The target was the type II secretion system protein GspE N-terminal domain-containing protein from Nitrospina sp.

Target sequence: MGYFRLGLNNRMREKMHFSTYLLENEFVTAEELESALREQQTLRPTLGELAMERGWVSRKGIFKILRSQYKASQKGKRFGEIAVGLDMLTVLQVDELVLSQNHPSNFIGEILLSQGKLSVSSLIKALSGFNKILKIQNTL

Starting nanobody, numbered sequentially along the chain: QVQLQESGGGLVQAGGSLRLSCAASGSISSIRYMTWYRQAPGKQREWVATMAFLGRKGYASSVEGRFTLSRDNAKNTVYLQMNSLKPEDTAVYYCNLRDRSGNYWGQGTQVTVSS

Co-folded model of the target and the binder:
């Protein structure tokens, strides 16, 4: 989930993302969406930042995890896995942090409004249309 | 309530430099994002740069390498150092603060780069 794709042909099982919906339904141009996604990348907090904000890990602890992750990057271990392995976070704490990364304040729609690329009325229309697609995708 | 005070705009010749300041006051949470946007006459508003709460920085491709963010946490102030200015950087620059309680905008400061 981090790059534009104009078609669904290559990943037929992948759920449609709101940003893809906006582009395919011409609510925004590709250039406008790219600008918003670059900003979103900056706004999305890392697990380390969230752990520090909650007081669960010190700044020194973050550097220890990151140094370990640099070594373990060739093994495919992620920040949360290393933090748990070092007894710096629990599995439950990592799960909570992962949920917190997707906080609505980093919503691409809000970013597009802030950049002036989308009106409030257009965002409401886009959300309504996208929610209909989500209901279809979530039908058992 | 949050208030934003922008300063540092002005007129400068191409190739010159300016430093913009955005000072935030009021009830500000520790998790906050301070963003610069700009809008030239007749154009859509454009993202310029964002400072995240732990000091991560992001820049639009049009300003990367020329503009630099910095901050003074004691003063709740973010600075935008603008170097190698070009006429196309001419715009009103707006500061935006986003935190848990809201999304706040400054009044804007004019930057004019003459050729």
């Amino acid at each position: 989930m981090g790059y534009f794709r104009l078609g669904l042909n290559n990943r037929m099982r992948e759920k449609m993302h709101f940003s893809t919906y906006l582009l395919e339904n011409e609510f925004v141009t590709a250039e406008e969406l790219e600008s918003a996604l670059r900003e979103q990348q900056t706004l999305r907090p890392t697990l380390g930042e969230l752990a520090m904000e909650r007081g669960w890990v010190s700044r020194k602890g973050i550097f220890k995890i990151l140094r370990s992750q640099y070594k373990a990057s060739q093994k495919g271990k992620r920040f949360g896995e290393i933090a748990v392995g070092l007894d710096m976070l629990t599995v439950l704490q990592v799960d909570e942090l992962v949920l917190s990364q997707n906080h609505p304040s980093n919503f691409i729609g809000e970013i597009l409004l802030s950049q002036g690329k989308l009106s409030v009325s257009s965002l409401i229309k886009a959300l309504s249309g996208f929610n209909k697609i989500l209901k279809i995708q979530n039908t058992l | 309530q949050v208030q934003l005070q922008e300063s540092g705009g002005g007129l400068v010749q191409a190739g010159g430099s300016l430093r913009l300041s955005c000072a935030a006051s009021g009830s500000i949470s520790s998790i906050r994002y301070m963003t610069w946007y700009r809008q030239a006459p007749g154009k859509q508003r454009e993202w310029v740069a964002t400072m995240a709460f732990l000091g991560r920085k992001g820049y639009a491709s049009s300003v990367e390498g020329r503009f630099t963010l910095s901050r003074d946490n004691a003063k709740n102030t973010v600075y935008l150092q603008m170097n190698s200015l070009k006429p196309e950087d001419t715009a009103v620059y707006y500061c935006n603060l986003r935190d848990r309680s809201g999304n706040y905008w400054g009044q804007g400061t004019q930057v004019t780069v003459s050729s």

All structures and binding outcomes described here were computational predictions, and none came from an assay.

The first design carried Y33K in CDR1 of the nanobody, where the tyrosine had packed against target L43. Predicted affinity was lower than for the starting sequence, which remained the parent. The model could not place the lysine variant reliably on the target. An aromatic ring offers a broad face to a leucine side chain, and a flexible, charged lysine was probably a poor substitute for that nonpolar surface.

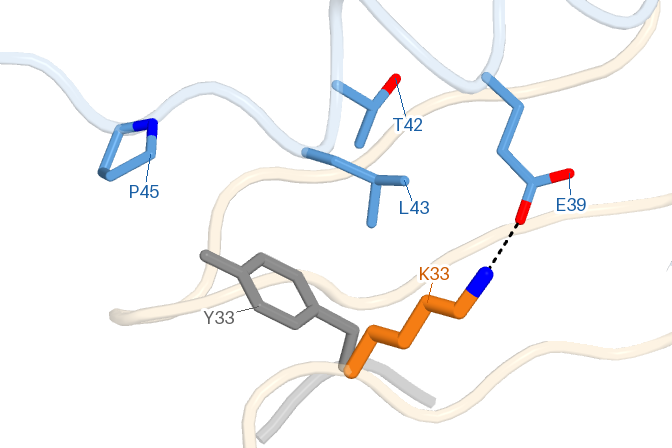
Close-up of Y33K with target E39, T42, L43 and P45, showing the old side chain in gray, the new one in orange and the target residues in blue. Only one of the repeated predictions is pictured each time, with dashes for its possible hydrogen bonds; the discussion ignores those that don't recur across predictions.

In CDR3, N103Q lengthened an asparagine that only grazed target E110 and S114. This design was predicted to bind better and became the parent. The glutamine touched the same residues just as lightly. Elsewhere, binder R32 formed a salt bridge with target E53, while binder I31 lost its packing on E53 and binder F53 lost its packing on target E49. The extra methylene may have given the amide a more comfortable reach, but the local contacts did not account for the gain.

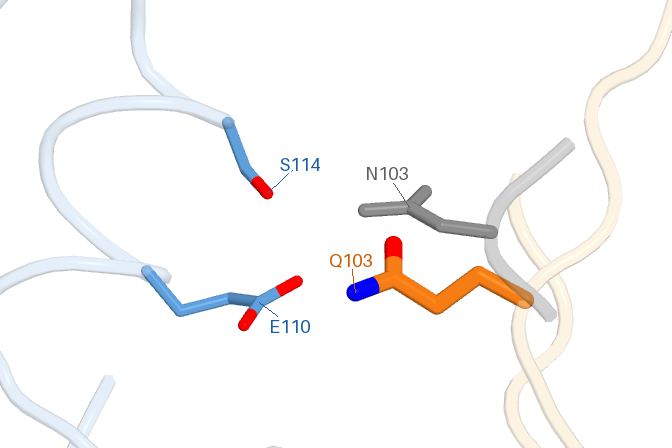
Close-up of N103Q with target E110 and S114.

The replacement R100T, also in CDR3, removed an arginine that formed a salt bridge with target E53. Predicted affinity was essentially unchanged, and the parent was retained. The threonine made no lasting contact with the target, so the salt bridge appeared to be dispensable. Exposed ion pairs often contribute little because water competes for both partners, and in this parent binder R32 also paired with E53.

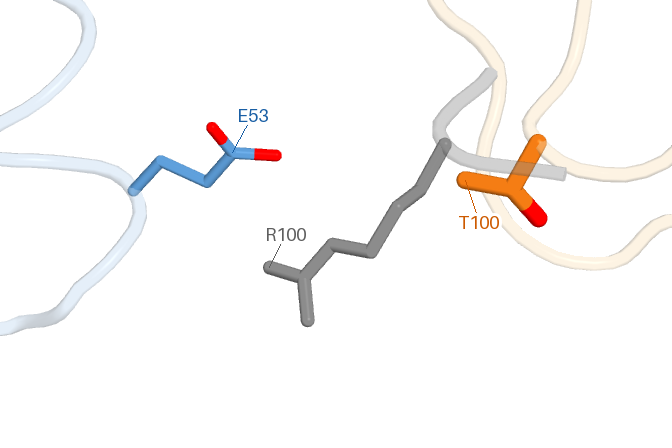
Close-up of R100T with target E53.

R56L altered a CDR2 arginine that hydrogen-bonded to the backbone of target T42 and R44, packed against T42 and T46, and formed a salt bridge with E49. The result was a large predicted loss, and the replacement was discarded. No dependable binding arrangement emerged. Leucine keeps some of arginine's aliphatic surface, but its side chain can neither donate hydrogen bonds to backbone carbonyls nor pair with a glutamate. The guanidinium group, which can do both at once, probably anchored CDR2 to this stretch of the target.

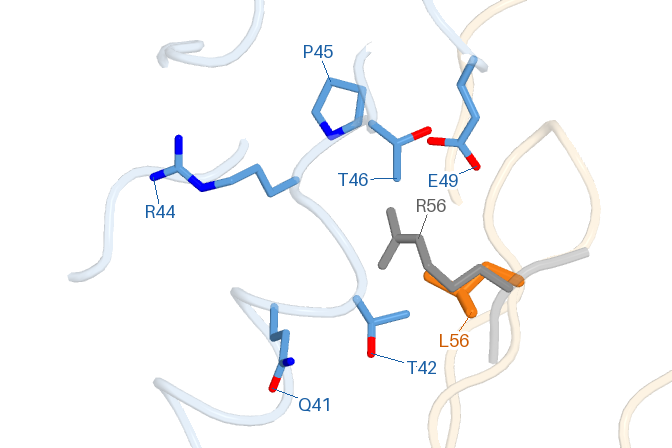
Close-up of R56L with target Q41, T42, R44, P45, T46 and E49.

At binder position 35 in CDR1, T35W put a tryptophan in place of a threonine that lay in marginal contact with target E39. By the model, this design was much less likely to bind, and the parent stood. Its position on the target was uncertain. The likeliest explanation was crowding, since an indole ring needs far more room than a threonine and could have disturbed the neighboring contact between binder Y37 and E39. A light contact did not necessarily mean that there was space to fill.

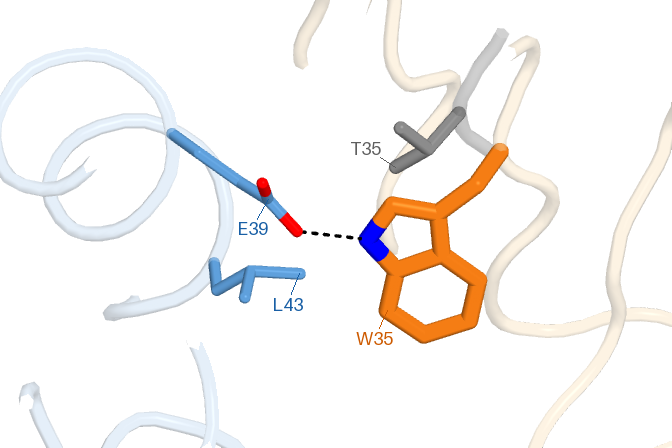
Close-up of T35W with target E39 and L43.

G58H added a side chain at a CDR2 glycine that had only brushed target T42. Predicted affinity decreased, so the glycine was kept. The histidine packed against T42, as did binder W47, but binder T50 lost its own contact with that residue. Target R38 also lost both its hydrogen bond to the backbone of binder Y59 and its salt bridge with binder E64. The added ring seemed to have shifted this side of the interface, gaining some packing at the expense of more useful polar contacts.

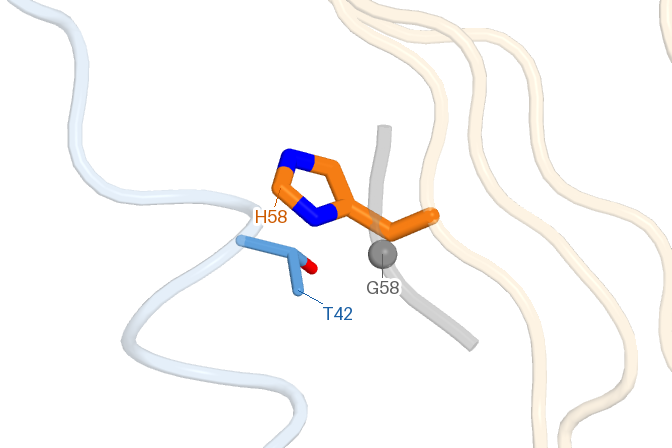
Close-up of G58H with target T42.

The CDR3 replacement R98S shortened an arginine that formed a salt bridge with target E39 and packed against L43. The design was predicted to bind worse than the parent and was set aside. The serine made only a faint contact with target S105, and the salt bridge between binder R32 and target E53 disappeared as well. Serine presumably lacked both the charge to complement E39 and the length to cover L43. The contrast with R100T suggested that an arginine was worth more when its salt bridge came with nonpolar packing.

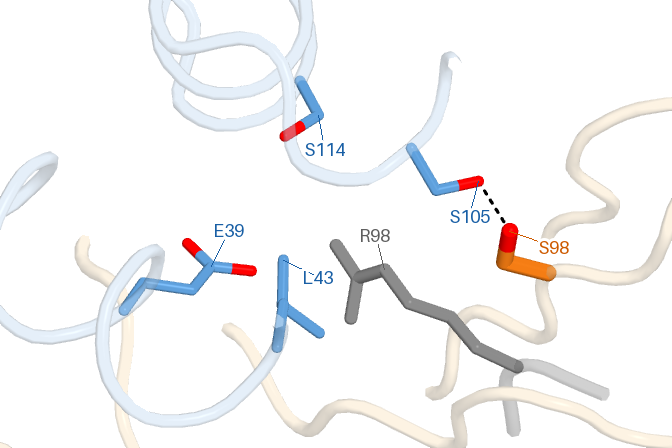
Close-up of R98S with target E39, L43, S105 and S114.

With K57N, a CDR2 lysine that scarcely reached target T42 was exchanged for a shorter, neutral amide. This gave a predicted loss, and the replacement was not adopted. The modelled complex was too uncertain for contacts to be assigned, and the lysine had made no substantial interaction whose removal would explain the result. Asparagine has distinctive backbone preferences and may have unsettled the segment next to binder R56.

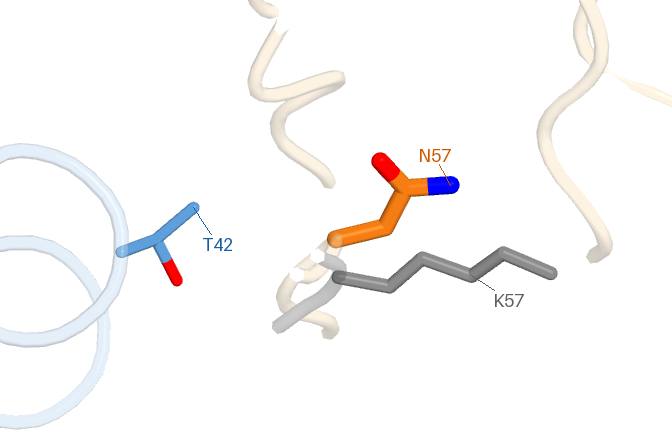
Close-up of K57N with target T42.

L54E introduced an acidic side chain into CDR2, where the leucine had packed against target E49 and M52. Predicted affinity fell, leaving the parent in place. The model found no convincing pose for this design. A glutamate here would have brought negative charge close to E49 while taking away a nonpolar partner for M52, and either effect could have been unfavorable.

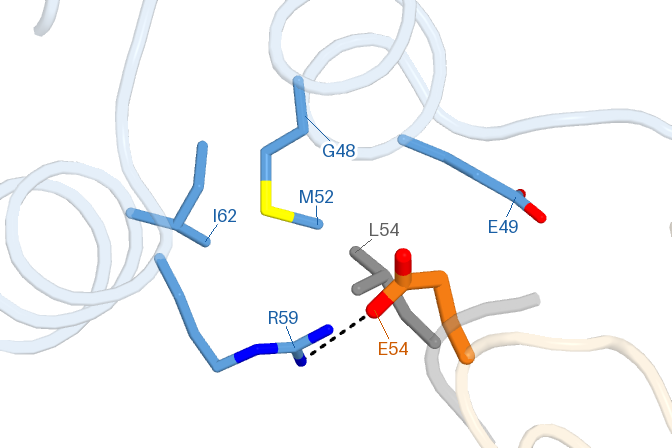
Close-up of L54E with target G48, E49, M52, R59 and I62.

Binder position 57 was revisited with K57T, again replacing the lysine at the fringe of target T42. Predicted affinity increased, and this design, carrying N103Q and K57T, became the parent. The threonine touched T42 as lightly as the lysine had, so direct contacts offered no explanation. Removal of the positive charge was not sufficient either, because asparagine had also removed it. A compact side chain may simply have suited the local structure of CDR2 better.

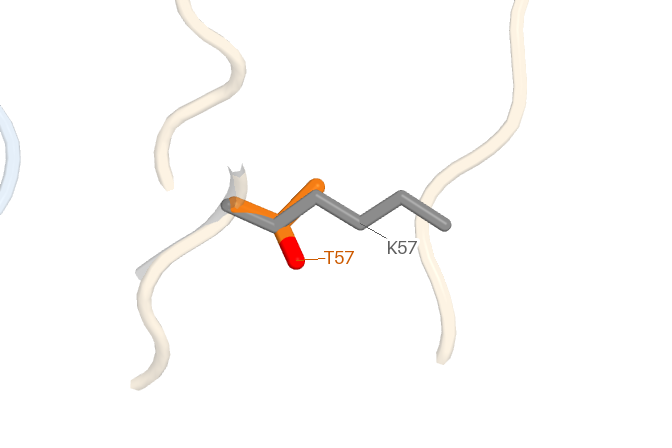
Close-up of K57T, with no target residue near enough to be drawn.

Y59R changed a CDR2 tyrosine whose backbone was hydrogen-bonded to target R38. The design was predicted to bind about as well as the parent and was not carried forward. The arginine made the same backbone hydrogen bond. Because that interaction used main-chain atoms, it could plausibly survive even an exchange of an aromatic side chain for a charged one.

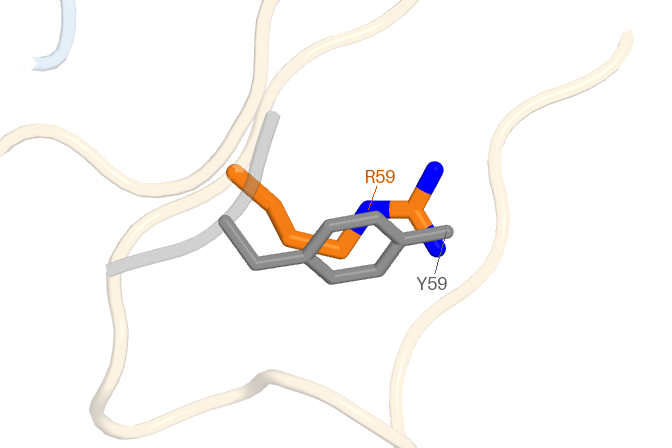
Close-up of Y59R, with no target residue close enough to appear.

T57S removed a methyl group from the recently introduced binder threonine, which was in glancing contact with target T42. There was no appreciable change in predicted affinity, and threonine was retained. The serine kept the same weak contact. The branched shape of threonine therefore seemed unnecessary for its advantage over lysine.

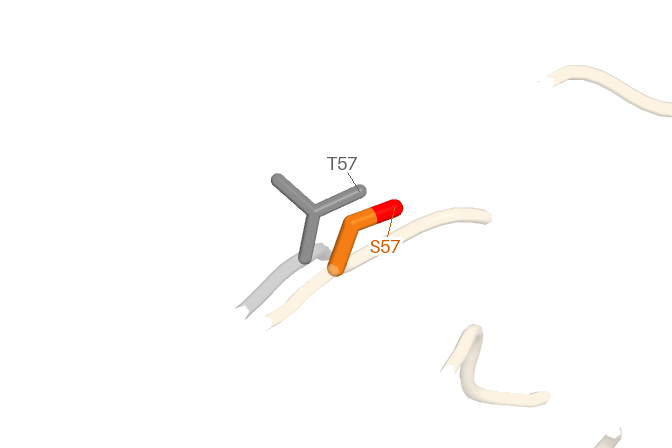
Close-up of T57S, with no target residue within drawing range.

In CDR1, I31L exchanged one aliphatic isomer for another at a position that made no persistent target contact in the parent. The model rated this design more likely to bind, and it became the parent. The leucine packed against target E53, and binder F53 gained packing on target P45. Leucine branches one carbon farther from the backbone than isoleucine, which may have helped it lie against the aliphatic part of the glutamate. The gain could also have owed something to the new contact between the phenylalanine and proline rings.

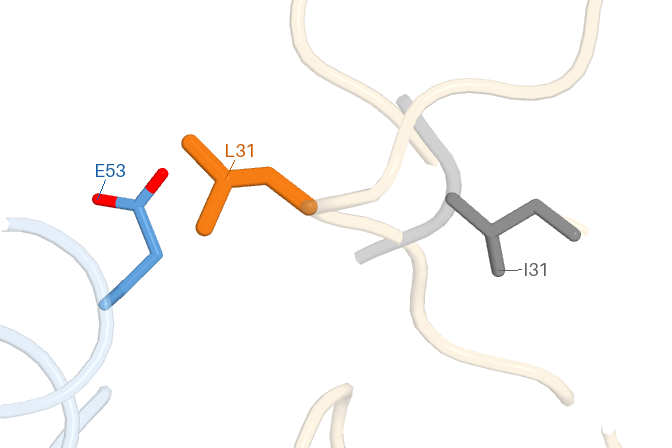
Close-up of I31L with target E53, showing the old binder laid onto the new pose.

T50Y enlarged a CDR2 threonine that packed against target T42. Predicted affinity was far lower, and the replacement was dropped. The model no longer settled on a credible complex. The threonine was already in contact with the target helix, so a tyrosine ring probably could not fit without pushing the two surfaces apart. Together with T35W and G58H, this suggested that the nanobody had little spare room opposite target E39 and T42.

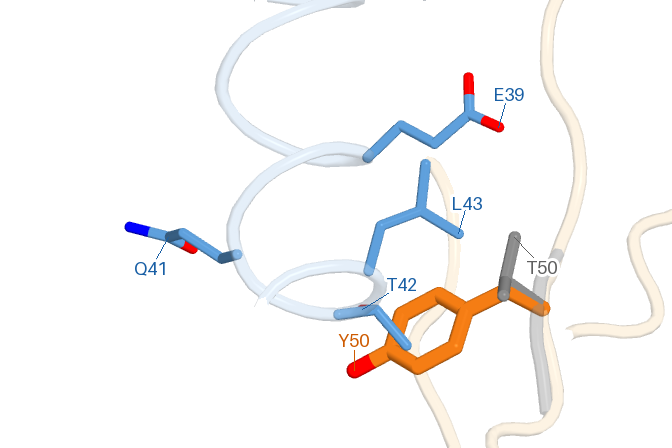
Close-up of T50Y with target E39, Q41, T42 and L43, showing the variant laid onto the earlier design's pose.

T57A stripped both the hydroxyl and the branching from the binder threonine that skimmed target T42. Predicted affinity stayed about level, and the parent was unchanged. The alanine remained in similarly slight contact with T42. Threonine, serine and alanine had each performed comparably, whereas lysine and asparagine were less favorable. This pattern pointed to a preference for small size, with no need for a side-chain hydrogen bond.

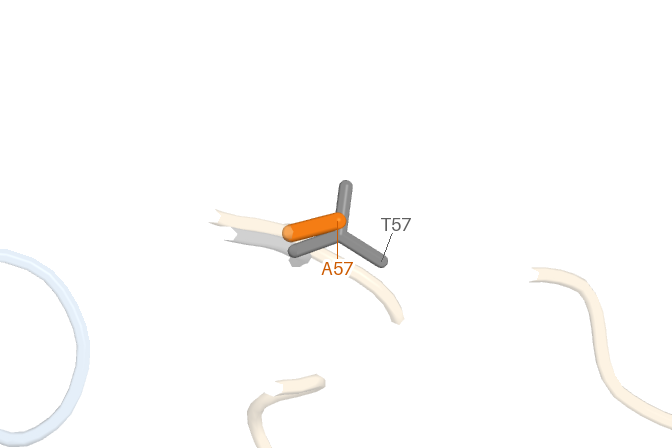
Close-up of T57A, with no target residue sufficiently near to be shown.

R56V placed a short, branched residue at the CDR2 arginine, which in this parent hydrogen-bonded to the backbone of target Q41, T42 and R44, packed on T42 and paired with E49. Predicted affinity decreased sharply, so the arginine was kept. As with leucine, no trustworthy pose was obtained. The similar outcomes of two nonpolar replacements supported the inference that this site needed the reach, charge and hydrogen-bond donors of arginine, although these features were not tested separately.

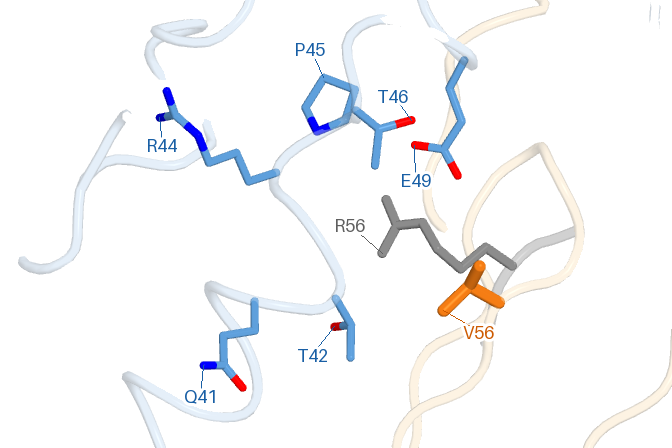
Close-up of R56V with target Q41, T42, R44, P45, T46 and E49.

The best design overall combined I31L, K57T and N103Q. It was predicted to bind far better than the starting nanobody, and its interface was modelled with confidence.

Final sequence: QVQLQESGGGLVQAGGSLRLSCAASGSISSLRYMTWYRQAPGKQREWVATMAFLGRTGYASSVEGRFTLSRDNAKNTVYLQMNSLKPEDTAVYYCNLRDRSGQYWGQGTQVTVSS

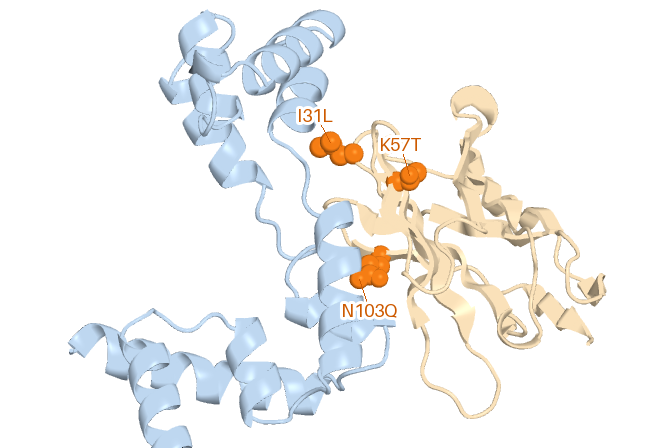
The whole final complex, with the target in pale blue, the binder in pale orange and the side chains that differ from the start as orange spheres.

In this complex, binder Q103 hydrogen-bonded to target S114, and binder R100 lay near the like charge of target R54. Framework residues of the binder supplied much of the interface, although none was varied. Y37 hydrogen-bonded to target E39, W47 packed against target R38, E39 and Q115, and E64 paired with R38. Binder Q44, R45 and W105 engaged target E32, S114 and K117 between them.

Overall, the predictions favored a binder with arginine at position 56 to engage the target backbone from Q41 to R44 and the charge of E49, and arginine at 98 to pair with E39 and cover L43. They favored nonpolar packing from tyrosine at 33 against target L43, leucine at 54 against E49 and M52, and leucine at 31 against E53. Glutamine was preferred to asparagine at 103, and a small residue suited 57, while 59 and 100 each tolerated a very different side chain. The model disfavored bulky rings at binder positions 35, 50 and 58, lysine at 33, glutamate at 54, asparagine at 57, and the loss of arginine at 56 or 98.